User: What is the target?

Expert: It is an M48 family metallopeptidase from a Chloroflexota bacterium, possibly just one domain of the protein.

User: The binder is a nanobody, numbered sequentially along its chain. Where does it sit?

Target: MPSPRTKPAGPETFTLTGADGATVQVRVVRSARRTKSIAAGWAGPGLIEVRAPLATSQREVKRAVEKLLPRLERSQARRPPPSDDEAERRAQQLNARHFGGQLAWQSIRFVSNQRSRYGSCTPGSGTIRISDRLRVVPVWVLDYVLMHELAHLREPNHSPAFWALVNRYPLAERARGFLLGMAHAGHLPHEEDDDAN

Starting nanobody: QVQLQESGGGLVQPGGSLRLSCAASGRTFSIEAMSWFRQAPGKEREFVAVAARGGSVTFYADSVQGRFTVSRDDAKNTVYLQMNSLKPEDTAVYYCAILDDGGLSIRPRYWGQGTQVTVSA

Predicted complex (target, then binder):
Amino acid sequence: MPSPRTKPAGPETFTLTGADGATVQVRVVRSARRTKSIAAGWAGPGLIEVRAPLATSQREVKRAVEKLLPRLERSQARRPPPSDDEAERRAQQLNARHFGGQLAWQSIRFVSNQRSRYGSCTPGSGTIRISDRLRVVPVWVLDYVLMHELAHLREPNHSPAFWALVNRYPLAERARGFLLGMAHAGHLPHEEDDDAN
Amino acid sequence: QVQLQESGGGLVQPGGSLRLSCAASGRTFSIEAMSWFRQAPGKEREFVAVAARGGSVTFYADSVQGRFTVSRDDAKNTVYLQMNSLKPEDTAVYYCAILDDGGLSIRPRYWGQGTQVTVSA
């Protein structure tokens, strides 16, 4: 029965079963600088990285990760944010479904520097920017914002014709309500913007 | 360029009712949502209620749910707040606010000057 105390040069890993029954991989990184605490966070889809003291047993690491896993899973569920590629795929689906596949655009990106609006479209260049605040909303809210910006490729102003396009999306009214709730709850933000000037 | 004028505030006994109104005037644009906020003395301004264009989508703060009703008349650019079963904790200055065009604004842009509501025995 070999029980070597030597640590391999490669990564130390094990698996756990998540709340939905799915396998979660755990990678352990040990550090001499850590004396007591075990910290864990997502390092990729289905992969948790744990930082632990050198002397911590694997059983202790596993127990600590099991305690943290429900919080980490809640964070992942809120946080596996759509990529720019996913937003692009969703826009292509909306285009096919609601615009006959006839729209064309140059790019769709999530951006962090858009503080006054959830989305914007520059119709001349075909660039669409989506606030990264929308990475944590239900996907049907993201789809509404994509519809809104896609409609600007045909209707630059918020005319009745514009709204006729946006309202082809069946959940448009509900999504508007969600965004209104977010905007008004957002009086909570810690800093005052000077947009009024 | 956009002016908001609240009215309908006053003094009322606990359990009583008031109806606030707020009209938008001046250079108006598509008003996606009109909303009510309130600020009690010494407290932060807090959300009360919002009505989207068309009036069919509404949200309420938990503290007023079931007691307050927001509605709007889009032709007049006017929002109303029916306040029933008033409590002393509802005492505040009530502000009307509107979002900018398009409905994708992250927060309200234009604000009224407020109307005082006082609920006391």
């Amino acid at each position: 029965m070999p029980s070597p105390r030597t640590k391999p040069a490669g990564p130390e890993t094990f698996t756990l079963t998540g709340a939905d029954g799915a396998t979660v991989q755990v990678r352990v990184v040990r550090s001499a600088r850590r004396t007591k605490s075990i910290a864990a966070g997502w390092a990729g889809p289905g992969l948790i990285e744990v930082r632990a003291p050198l002397a911590t047993s694997q059983r202790e690491v596993k127990r600590a990760v099991e305690k943290l896993l429900p919080r980490l899973e809640r964070s992942q569920a809120r946080r596996p944010p759509p990529s720019d590629d996913e937003a692009e795929r969703r826009a292509q689906q909306l285009n096919a479904r609601h615009f006959g596949g006839q729209l064309a655009w140059q790019s769709i990106r999530f951006v962090s520097n858009q503080r006054s609006r959830y989305g914007s479209c520059t119709p001349g260049s075909g660039t669409i920017r989506i606030s990264d605040r929308l990475r944590v909303v239900p996907v049907w809210v993201l789809d509404y914002v994509l519809m809104h910006e896609l409609a600007h490729l045909r209707e630059p102003n918020h005319s009745p014709a514009f709204w006729a396009l946006v309202n082809r999306y069946p959940l448009a009214e509900r999504a508007r309500g969600f965004l209104l709730g977010m905007a008004h709850a957002g009086h909570l933000p810690h800093e005052e913007d000077d947009d009024a000037n | 360029q956009v002016q908001l004028q609240e009215s309908g505030g006053g003094l009322v006994q606990p359990g009583g009712s008031l109806r606030l109104s707020c009209a938008a005037s001046g250079r108006t644009f598509s008003i996606e949502a009109m909303s009510w906020f309130r600020q009690a003395p010494g407290k932060e301004r807090e959300f009360v209620a919002v009505a989207a264009r068309g009036g069919s989508v509404t949200f309420y703060a938990d503290s007023v749910q079931g007691r307050f009703t927001v509605s709007r008349d889009d032709a007049k650019n006017t929002v109303y707040l029916q306040m029933n079963s008033l409590k002393p904790e509802d005492t505040a200055v009530y502000y009307c606010a509107i979002l900018d065009d398009g409905g994708l604004s992250i927060r309200p842009r234009y604000w009224g000057q407020g109307t005082q509501v006082t609920v006391s025995a």

Expert: Its CDR3 runs along the target's S116 to Y118 loop and reaches helical residues V145 and H148. CDR1, CDR2 and part of the framework cover the target's W163 and the helix bearing R176, L180 and H184. All structures and effects of sequence changes here are computed predictions, not measurements.

User: Could D100→N + L104→D cost the binder some of its grip on the target?

Expert: Yes, the predicted grip loosens. Both positions are in CDR3. D100 only grazes the target's R117, while L104 lies against its Y118, V145 and H148 and makes a backbone hydrogen bond with Y118. The variant has no reliable pose. Putting charge in a largely nonpolar spot may be the cost, but the replacements cannot be separated.

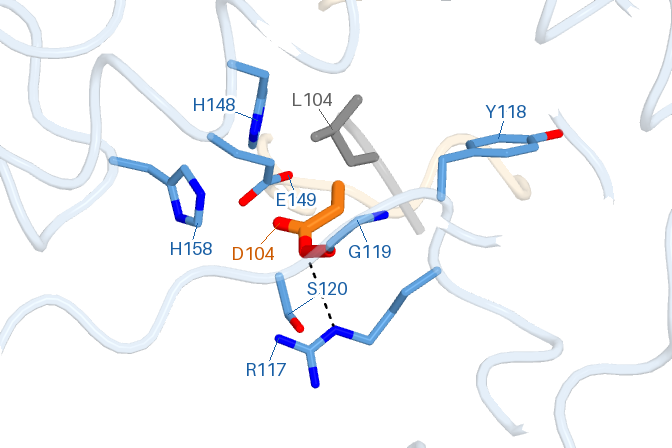
L104→D near the target's Y118, H148 and E149, with the old side chain gray, the new one orange and target residues blue. Throughout, dashed lines are the polar contacts of just the one model drawn; the text follows the consensus of the predictions, so the two can differ.

User: Could L104→I + P108→Q weaken the interaction?

Expert: Yes, it likely weakens it, and the model cannot place this variant with confidence. Isoleucine is still hydrophobic but branches nearer the backbone, so it may fit leucine's spot poorly. CDR3's P108 only brushes the target's H184, though losing its rigidity could also matter.

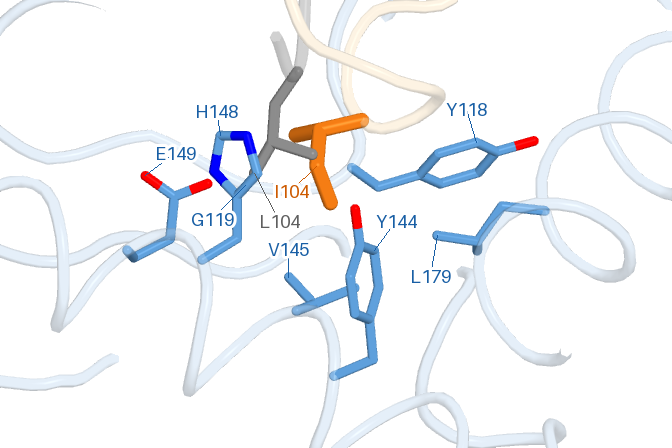
L104→I beside the target's Y118, V145 and H148.

User: Comment on whether L104→K favours or disfavours binding.

Expert: It is predicted to disfavour binding. No dependable pose emerges, and this time position 104 alone is responsible. The site between the target's Y118, V145 and H148 seems to prefer leucine's compact, nonpolar end to a long, charged chain.

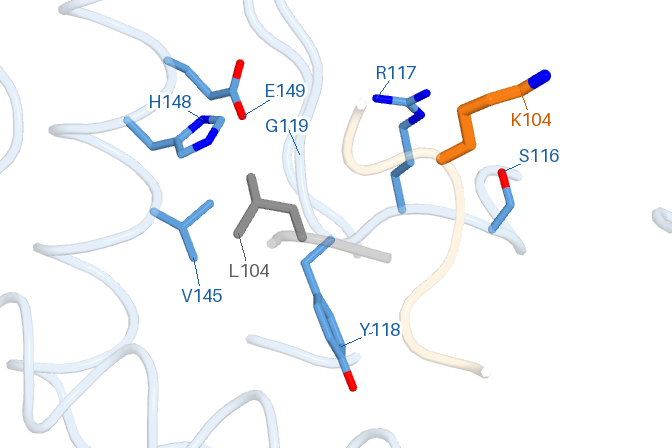
L104→K, laid onto the earlier design's pose, near the target's Y118, V145 and H148.

User: V50→N + F59→Q: keep or toss, binding-wise?

Expert: Toss; predicted binding worsens. In CDR2, V50 has no consistent contact, while F59 rests on the target's G177, L180 and G181. Glycines leave a flat patch on a helix that a ring can cover. Losing that cover is a plausible cause, but the variant's pose is uncertain and V50→N may contribute.

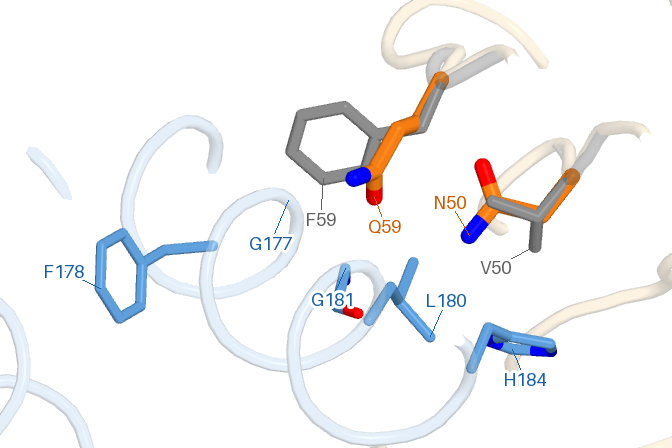
V50→N + F59→Q, laid onto the earlier design's pose, facing the target's G177, L180, G181 and H184.

User: Is the F29→S + S30→Y variant predicted to bind more strongly?

Expert: Yes, it appears to, and it becomes the working design. In CDR1, position 29 makes no lasting contact either way. S30 hardly reaches the target's W163, whereas Y30 packs against it, an aromatic pairing that may explain the gain. The binder's R107 also gains a hydrogen bond to the target's E191 backbone, while binder S56 loses its bond to E173 and binder L99 leaves L180.

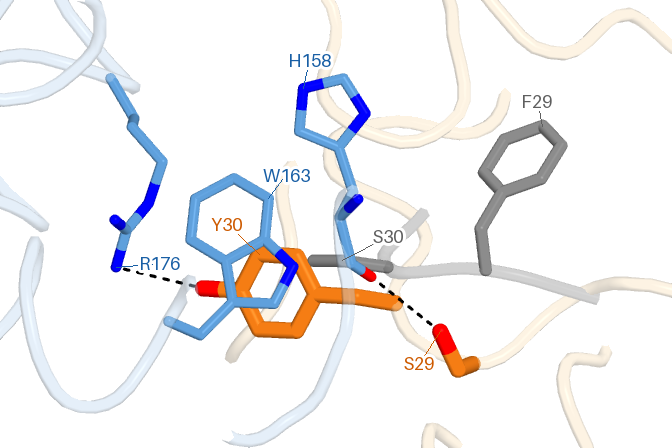
F29→S + S30→Y, with the old binder laid onto the new pose, near the target's W163 and R176.

User: Could L99→R cost the binder some grip?

Expert: No, the modelled grip tightens, and R99 joins the working design. At the base of CDR3, L99 touches the target's H184; arginine lies against L180 instead, and the pose shifts. The binder's D101 takes over from G102 in making a backbone hydrogen bond to the target's H148, and G102 bonds to Y144. Contacts with the target's R117 and E191 are lost. Arginine's reach may help reseat the loop.

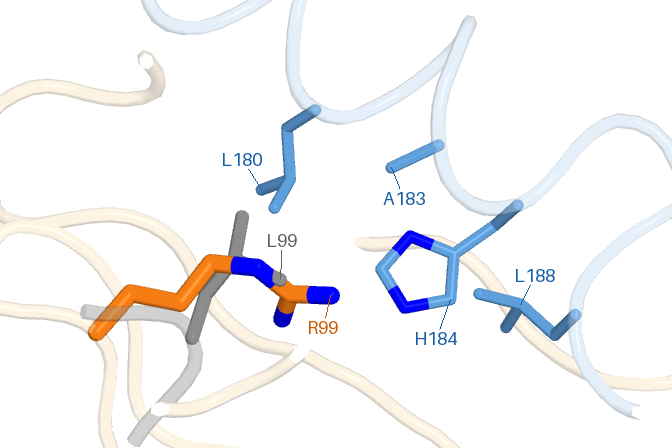
L99→R beside the target's L180 and H184.

User: Could G103→A + P108→N weaken the interaction?

Expert: Yes, it likely weakens it greatly. CDR3's G103 skims the target's Y118 and L179, while alanine presses on R117. N108 brushes the target's E191, where proline had no steady partner. The pose moves, and both backbone bonds from the binder's D101 and G102 vanish. Glycine's flexibility or proline's rigidity may be needed to shape this loop.

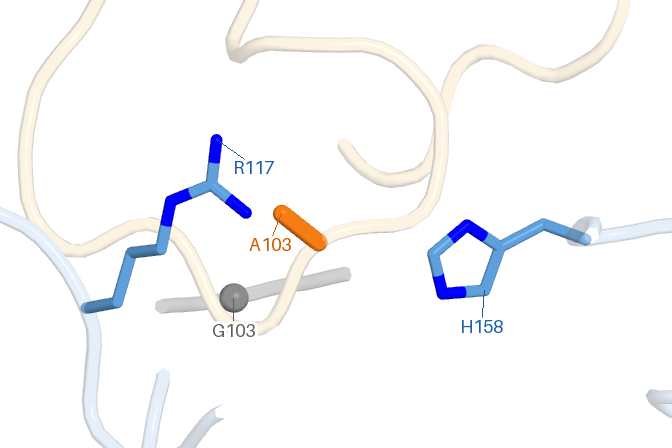
G103→A, with the old binder laid onto the new pose, near the target's R117 and H158.

User: Comment on whether D100→G + L104→P favours or disfavours binding.

Expert: It strongly disfavours predicted binding, leaving no trustworthy pose. D100 has only glancing contact with the target's H158 and W163. Proline lacks a backbone NH and leucine's reach, so it could disrupt both the pairing with the target's Y118 and the surrounding packing. The added glycine may also loosen the loop.

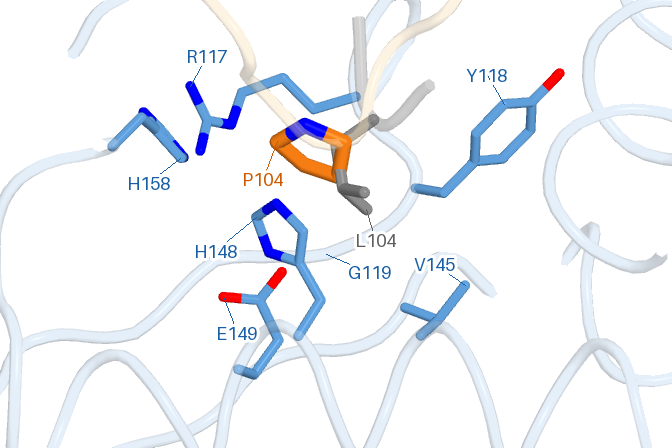
L104→P near the target's Y118, G119, V145 and H148.

User: V57→I + L104→D: keep or toss?

Expert: Toss; predicted binding is far worse. CDR2's I57 reaches the target's R27, where valine had no regular contact. D104 keeps the backbone bond with the target's Y118 and still touches H148, but loses the packing on Y118, G119 and V145. It also sits near the target's negatively charged E149, so repulsion and lost packing are the likely costs.

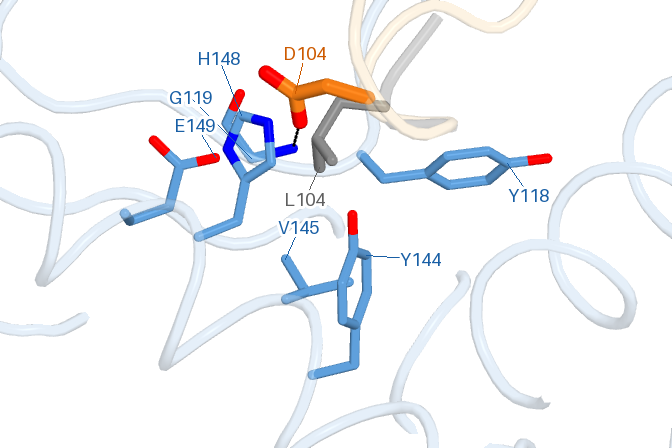
L104→D among the target's Y118, V145, H148 and E149.

User: Is the Y30→L + G102→E variant predicted to bind more strongly?

Expert: No, it appears to bind much more weakly. In the working design, Y30 packs on the target's W163 and hydrogen-bonds to R176; leucine does neither. E102 meets the target's H158 in place of glycine's backbone bond to Y144. The pose shifts and the binder's F59 leaves L180. New contacts, including a salt bridge from binder E32 to target R176, apparently fail to compensate.

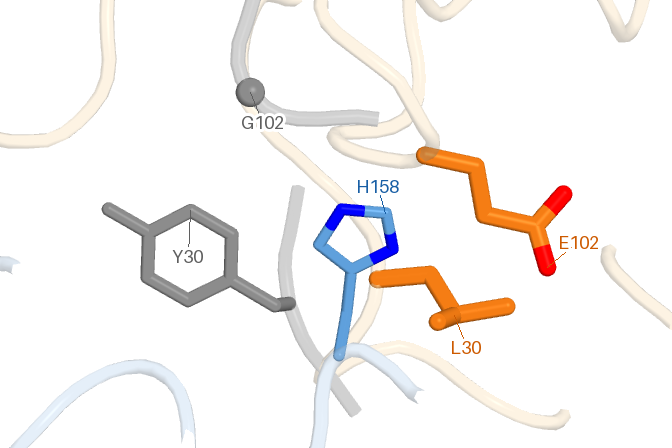
Y30→L + G102→E, with the old binder laid onto the new pose, near the target's H158.

User: Could E32→P + R107→G cost the binder some grip?

Expert: Yes, the computed grip loosens sharply. CDR1's E32 lightly touches the target's R176, CDR3's R107 lies against its E192, and neither replacement keeps a contact. Both original side chains face opposite charges, so lost attraction may matter, as may altered loop shapes.

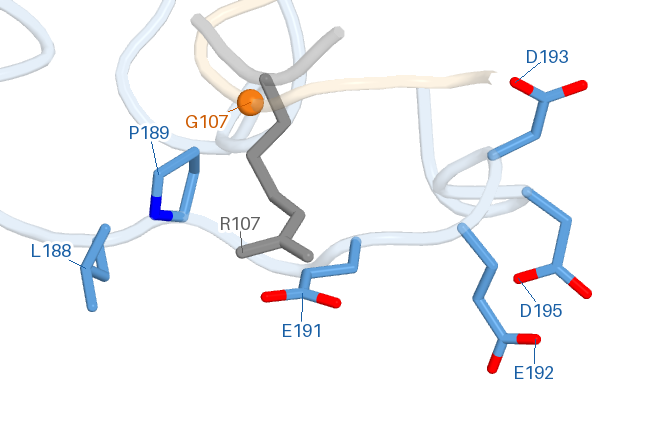
R107→G near the target's P189, E191 and E192.

User: Could R99→I weaken the interaction?

Expert: Yes, it likely weakens it a great deal. Arginine packs on the target's L180, whereas isoleucine only skims L180 and H184, and the pose changes. The binder's I106 gains contacts with the target's R115 and R117, to no avail. As with leucine, a shorter, purely nonpolar chain seems a poorer match here.

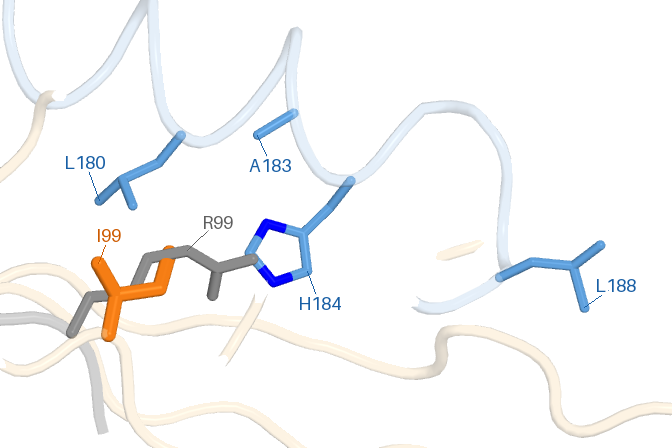
R99→I beside the target's L180 and H184.

User: Comment on whether Y30→A favours or disfavours binding.

Expert: It disfavours binding in the prediction. Alanine loses both the packing on the target's W163 and the hydrogen bond to R176. This lone replacement shows that tyrosine contributes, probably through its ring and hydroxyl.

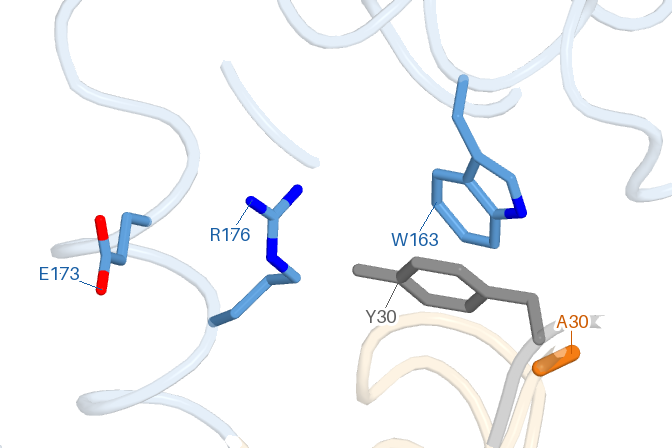
Y30→A near the target's W163 and R176.

User: A33→S + I106→V: keep or toss?

Expert: Keep; predicted binding improves, and both enter the working design. CDR1's S33 rests on the target's L180 as alanine did. CDR3's V106 retains the backbone bond with the target's S116 and the packing on S116 and Y118, but no longer touches R133. These contacts do not explain the gain, and neither replacement can take sole credit.

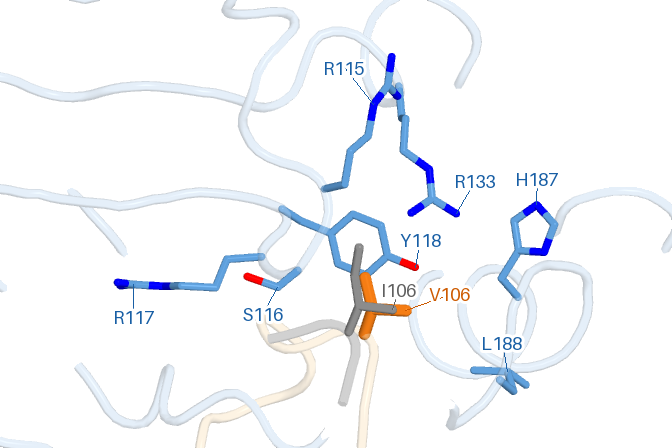
I106→V beside the target's S116, Y118 and R133.

User: Is the R99→L + V106→L variant predicted to bind more strongly?

Expert: No, it appears far weaker, with no convincing pose. R99 now packs against and hydrogen-bonds to the target's H184, and leucine's side chain cannot make that bond. L106 also gives up the beta branching that may favour an extended backbone alongside the target's S116. Either could contribute.

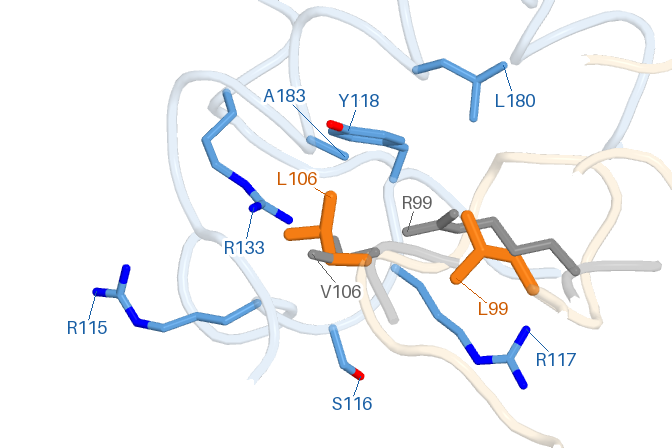
R99→L + V106→L near the target's S116, Y118 and L180.

User: Could R109→K cost the binder some grip?

Expert: No, the predicted grip stays about the same. Neither side chain at this CDR3 position holds a contact with the target, and the charge is unchanged. The working design keeps R109.

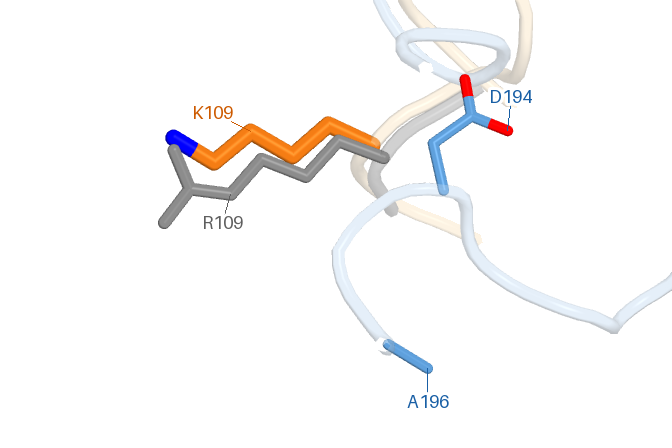
R109→K near the target's D194 and A196.

User: Which design comes out best?

Expert: The one carrying F29→S + S30→Y + A33→S + L99→R + I106→V. It is predicted to bind far better than the start, with moderate confidence in its interface.

Final nanobody: QVQLQESGGGLVQPGGSLRLSCAASGRTSYIESMSWFRQAPGKEREFVAVAARGGSVTFYADSVQGRFTVSRDDAKNTVYLQMNSLKPEDTAVYYCAIRDDGGLSVRPRYWGQGTQVTVSA

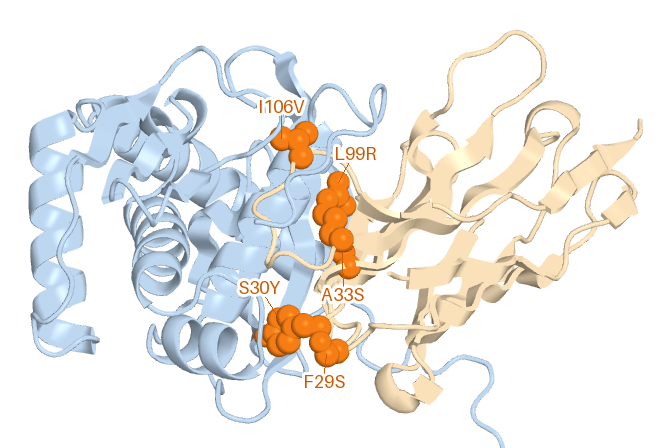
The final complex, with the target pale blue, the binder pale orange and side chains that differ from the start as orange spheres.

User: What does this target want from a binder?

Expert: The predictions favour a CDR3 that pairs its backbone with the target's S116 and Y118, using a small branched residue at 106 and leucine at 104, seated against Y118, V145 and H148. They favour tyrosine at 30, covering the target's W163 and, in the final design, hydrogen-bonding to N167. At 99 they favour arginine, long and able to hydrogen-bond to the target's H184. The binder's S33, F47, V50 and F59 also cover the helix around L180 and H184, mostly with nonpolar surface.

They disfavour charge at 104, shorter nonpolar chains at 99 and loss of the ring at 30. On evidence from paired replacements only, they also favour keeping L104 over isoleucine or proline, the ring of F59, the glycines at 102 and 103, and the charges of E32 and R107.